User: The target is the 50S ribosomal protein L7ae-like protein from Oscillospiraceae, possibly a single domain of it, and the binder is a nanobody.

Target sequence: MCRSMPMYRRKKMSSKLTDCDNLVVGVRQAKRLLSERNVSKAYIAKDADPYITDPIIKKLKKLDIETEMVPSKKELGKMCKIDVDAAIAVIKKN

Starting nanobody: QVQLQESGGGLVQAGGSLRLSCAASGSTLKDRSAGWYRQAPGKQREFVAISLGGVTNYAGSVKGRFTISRDNAKNTVYLQMNSLEPEDTAVYYCNVWIGLEEYWGQGTQVTVSA

The two are predicted to dock like this:
């Protein structure tokens, strides 16, 4: 999960920003990282197409990966700081 | 079993402030989706604010006036409502997702008089 931080002086870095660097958005990227066993947490939008999300939820459960629902694709996109809706976002292990 | 208890509603004059609380039991709210919705008489329930992973977002009608926050030690999420207007009159509901399950509080009435 990316935390909001002031960005105004270029290149201010902190160790807490590693969670932002590990956030990956999108169905294709989530599937890839899951196949690599490189997912520590997942976020799934409740209003996303179940044809797309149900197989991924099933795999997340099988791998015992912490999964959190988010009310909508719009809110997940905003959480991820992108201008588009997001059905799925994951956090890489490393 | 997860339960959510809202408090802090009441009657307030326009321009005033209220702070709503939503205390959870049965599970921690840390790192969970937690938010507030409201429903005015004769209208559909609408989004007000959400806190998810340290990122907050607000409905446009309340942005700049309302602030969502958390106290993990008390397992409680708050909605600070400033500069209240009569149009903010509604029942306010706490909403939390824990894993794949959705939970709602019972609602707390906020009434803003002119």

What does the site look like?

Advisor: It centers on a target strand, T67 to V70, followed by P71 and a helix bearing E75, K78 and M79. Charged residues border a hydrophobic patch. All structures and binding outcomes here are computed, not measured. Numbering runs sequentially along each chain, without an antibody scheme.

User: What does G53S in the binder's CDR2 do?

Advisor: It is predicted to diminish binding greatly. G53 has no stable target contact, and the mutant cannot be placed reliably, so contacts do not explain the loss.

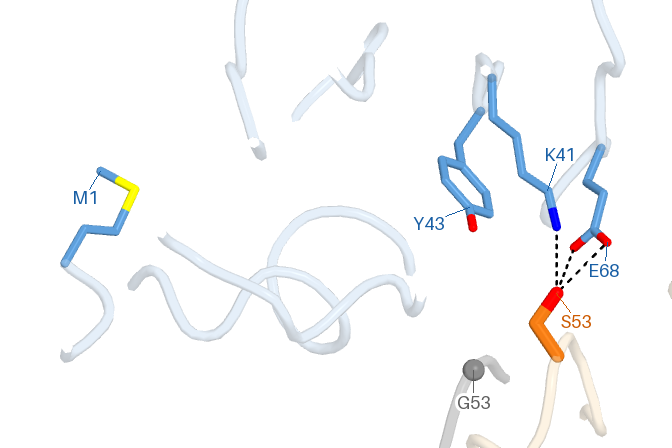
G53S, with the old residue in gray, the new in orange, and target K41, Y43 and E68 in blue. These views use one predicted model apiece and draw its polar contacts as dashes; the description keeps to bonds found in a majority of the models.

User: And L52M, next door?

Advisor: Computed binding goes down sharply. Binder L52 rests against target V70 and M79, whereas the mutant has no dependable pose. Methionine is also hydrophobic, so leucine's branched shape may matter.

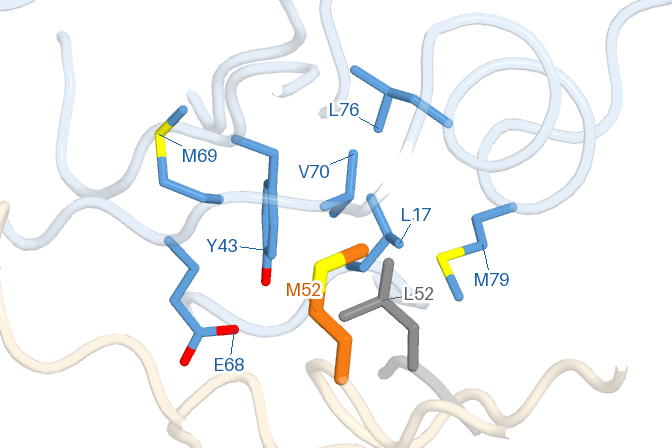
L52M among target residues including Y43, V70 and M79.

User: What about L52G?

Advisor: The calculation strongly disfavors it. Glycine removes the side chain that meets target V70 and M79, probably leaving a gap, and the binder's placement becomes uncertain.

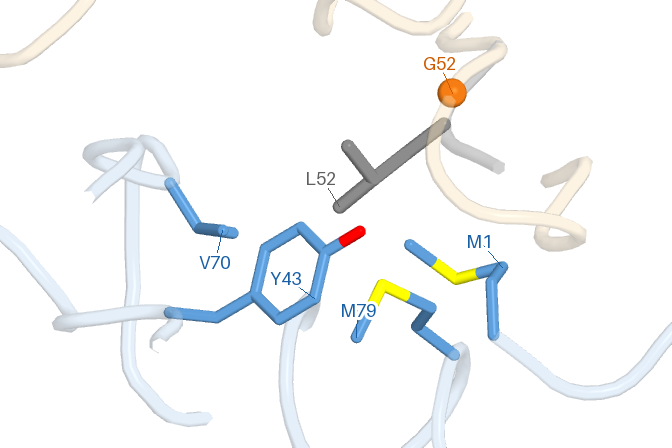
L52G overlaid on the earlier pose, near target Y43, V70 and M79.

User: How does N57G in CDR2 fare?

Advisor: It is expected to hurt badly. Binder N57 hydrogen-bonds to target E75 and lies against K78. Glycine has no side chain for either role, which may be why no clear pose emerges.

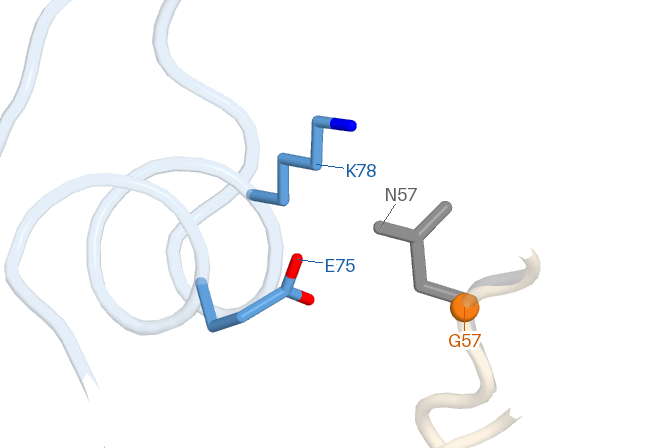
N57G superimposed on the earlier pose, with target E75 and K78.

User: What happens with L52N?

Advisor: It is computed to be highly unfavorable, with no trustworthy pose. Asparagine is near leucine in size, but its polar amide likely suits target V70 and M79 poorly.

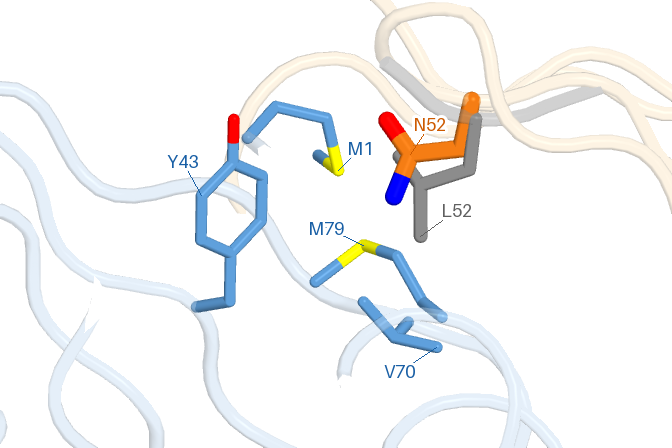
L52N laid onto the earlier pose, beside target Y43, V70 and M79.

User: And W97I, in CDR3?

Advisor: Computed binding stays about level. Binder W97 touches target K46, M69 and P71. Isoleucine trades K46 for V70, while binder E102 gains a salt bridge to K46, perhaps compensating. The starting nanobody remains the working design.

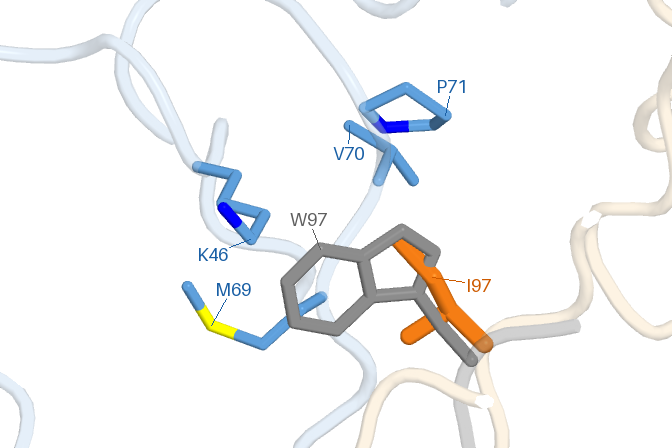
W97I with target K46, M69, V70 and P71.

User: What does N57D do?

Advisor: It is predicted to boost binding. Aspartate gives up the hydrogen bond to target E75 but forms a salt bridge with target K78. That attraction apparently outweighs sitting near the negative E75. This mutant becomes the working design.

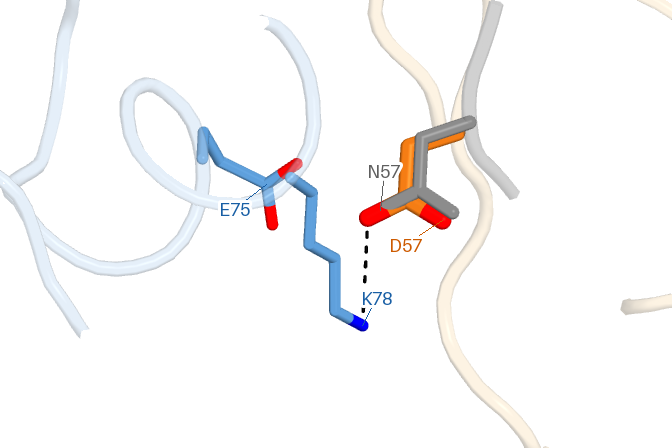
N57D beside target E75 and K78.

User: How about S33F in CDR1, with G53L and V55R in CDR2?

Advisor: The calculation favors the combination, and all three carry forward. Binder S33 only grazes target M69 and P71, whereas phenylalanine's ring covers V70, P71 and E75. Binder L53 reaches target Y43, and position 55 moves from target M79 to K81, despite the like charges.

The pose shifts too: binder D31 gains a backbone hydrogen bond to target Y43, while binder I50 leaves target P71 and binder D57 leaves target E75. Added hydrophobic burial plausibly contributes, but this mutant isolates no single substitution.

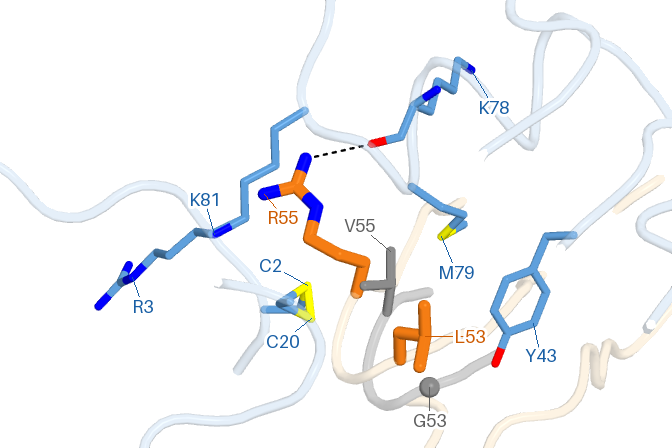
V55R and G53L near target Y43, K78, M79 and K81.

User: What about D31W in CDR1, with I50R and L53V in CDR2?

Advisor: Computed binding goes down steeply, and the pose is unresolved. Tryptophan cannot keep binder D31's salt bridge to target K41, arginine puts a charge where I50 meets target E75 and M79, and valine shortens the side chain touching target Y43. Any of these could be responsible.

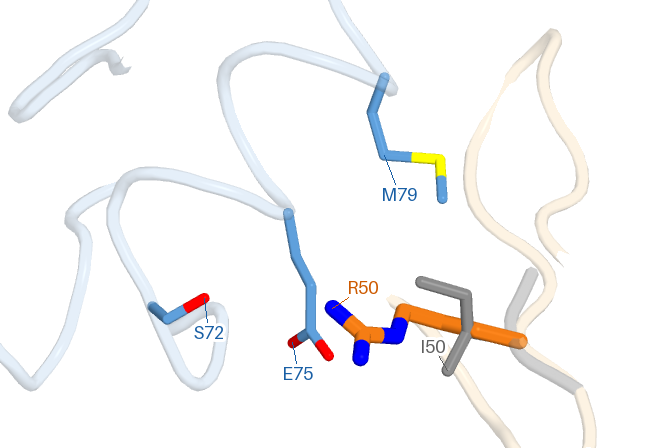
I50R overlaid on the earlier pose, with target S72, E75 and M79.

User: And I50V, L52V and W97L together?

Advisor: They are expected to hurt considerably. Binder V50 loses target M79 and scarcely reaches E75, while V52 keeps target M79 but loses Y43. Binder L97 exchanges target K46 for V70. The nanobody repositions, and its F33 comes off target V70 and E75. The shorter CDR2 side chains may underfill the interface, though the effects cannot be separated.

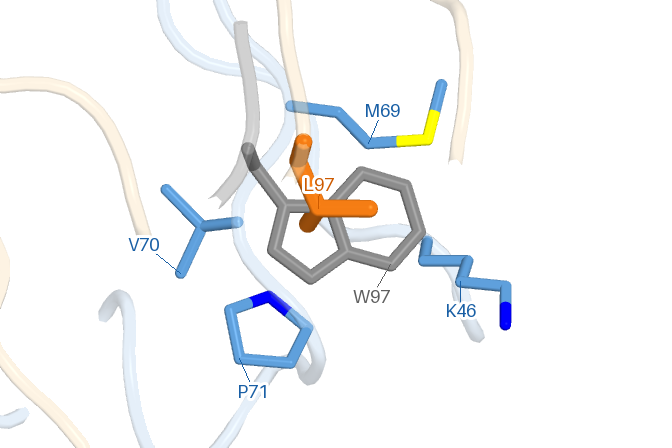
W97L with target K46, M69, V70 and P71.

User: What does R32K in CDR1 change?

Advisor: It is computed to be roughly neutral. Lysine preserves arginine's salt bridge to target E68 and adds one to E66, so either positive side chain seems adequate. The working design keeps R32.

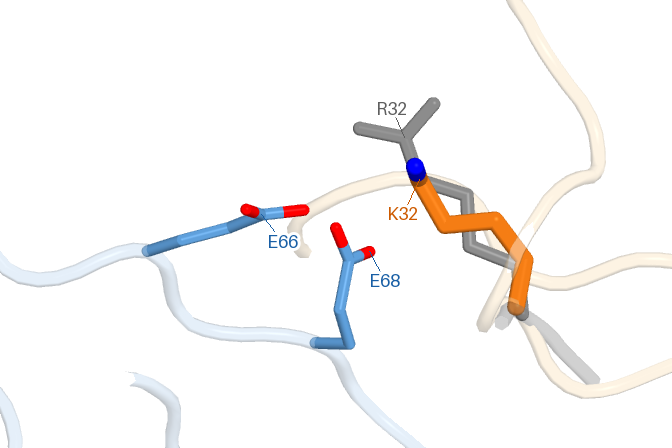
R32K beside target E66 and E68.

User: How does F33L fare?

Advisor: It is strongly disfavored by the calculation, and no reliable pose is found. Leucine is hydrophobic but probably cannot span target V70, P71 and E75 as the flat ring does.

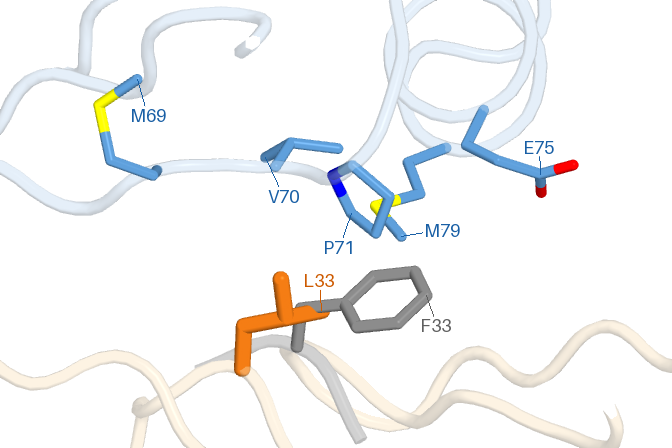
F33L near target V70, P71, E75 and M79.

User: What about I50F, L52S and R55H, all in CDR2?

Advisor: Together they are predicted to diminish binding severely. Phenylalanine may crowd target E75 and M79, serine withdraws hydrophobic bulk from target Y43 and M79, and histidine has less reach toward target K81. Without a credible pose, the cause stays open.

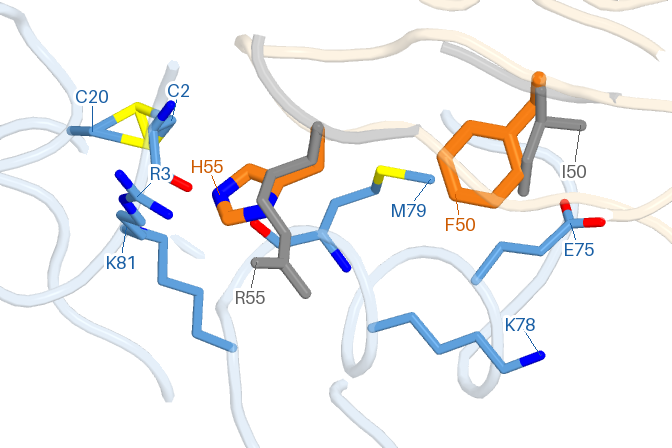
R55H and I50F laid onto the earlier pose, near target E75, K78, M79 and K81.

User: And G54S, in the same loop?

Advisor: Computed binding goes up, and S54 joins the working design. Neither residue touches the target consistently, and binder R55 stops resting against target K81, so the contacts offer no explanation. Serine might restrain the loop's flexibility.

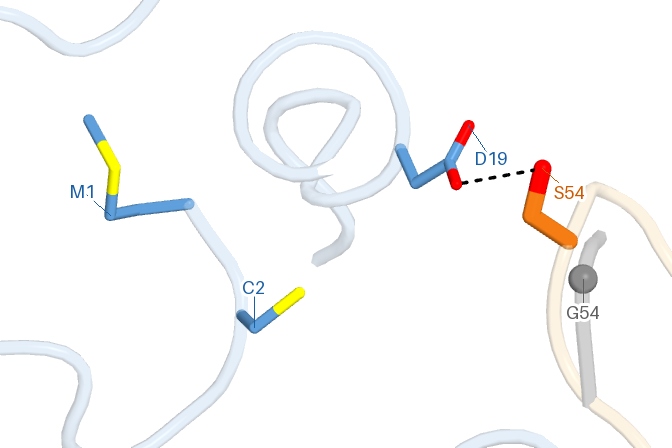
G54S with target M1, C2 and D19.

User: What happens with F33S, restoring the original residue?

Advisor: It is computed to be very unfavorable. The ring's contacts with target V70, P71 and E75 give way to a faint brush with M69 and P71. As the pose moves, binder D31 loses its bonds to target K41 and Y43, and binder framework residue Y37 loses its hydrogen bond to target E75. This reversal isolates F33 and suggests that it also holds its neighbors in position.

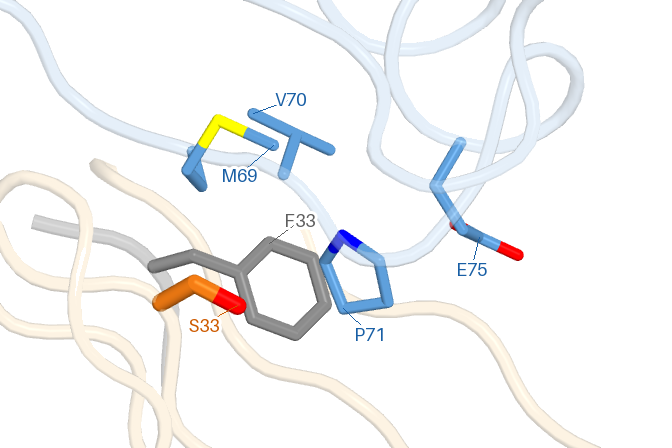
F33S beside target M69, V70, P71 and E75.

User: What does L100Y in CDR3 do?

Advisor: It is expected to help, and it is kept. In the working design, L100 touches only target M69, while tyrosine also reaches I57, K61 and T67. The broader coverage appears to outweigh losing binder D31's salt bridge to target K41.

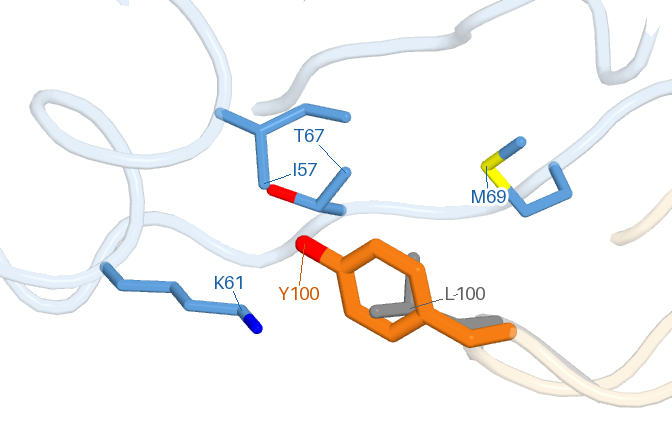
L100Y with target I57, K61, T67 and M69.

User: Which design comes out best overall?

Advisor: The nanobody carrying S33F, G53L, G54S, V55R, N57D and L100Y. Its predicted binding is far better than the starting design's, and its interface is modeled with confidence.

Final sequence: QVQLQESGGGLVQAGGSLRLSCAASGSTLKDRFAGWYRQAPGKQREFVAISLLSRTDYAGSVKGRFTISRDNAKNTVYLQMNSLEPEDTAVYYCNVWIGYEEYWGQGTQVTVSA

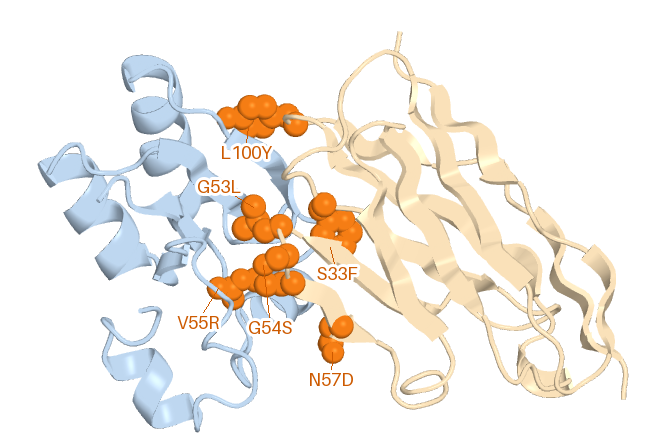
The whole final complex, with the target pale blue, the binder pale orange, and side chains that differ from the start as orange spheres.

User: So what does this target want from a binder?

Advisor: The predictions favor broad hydrophobic coverage: an aromatic ring at binder position 33 over target V70 and P71, leucine at 52 against target Y43 and M79, and tyrosine at 100 reaching target I57 and K61. Binder I50 and L53 extend that surface, and position 97 accepts tryptophan or, in the starting design, isoleucine.

Around this core they favor complementary charges, with aspartate at binder 57 facing target K78 and arginine or lysine at 32 facing target E68. In the final model, binder R55 forms salt bridges with target D19 and D21, and binder G99 pairs its backbone with that of target M69.

They disfavor replacing the ring at binder 33 with leucine or serine, swapping out L52, putting glycine at 57 or serine at 53, and combining substitutions that resize or add charge to the hydrophobic contacts around target M79.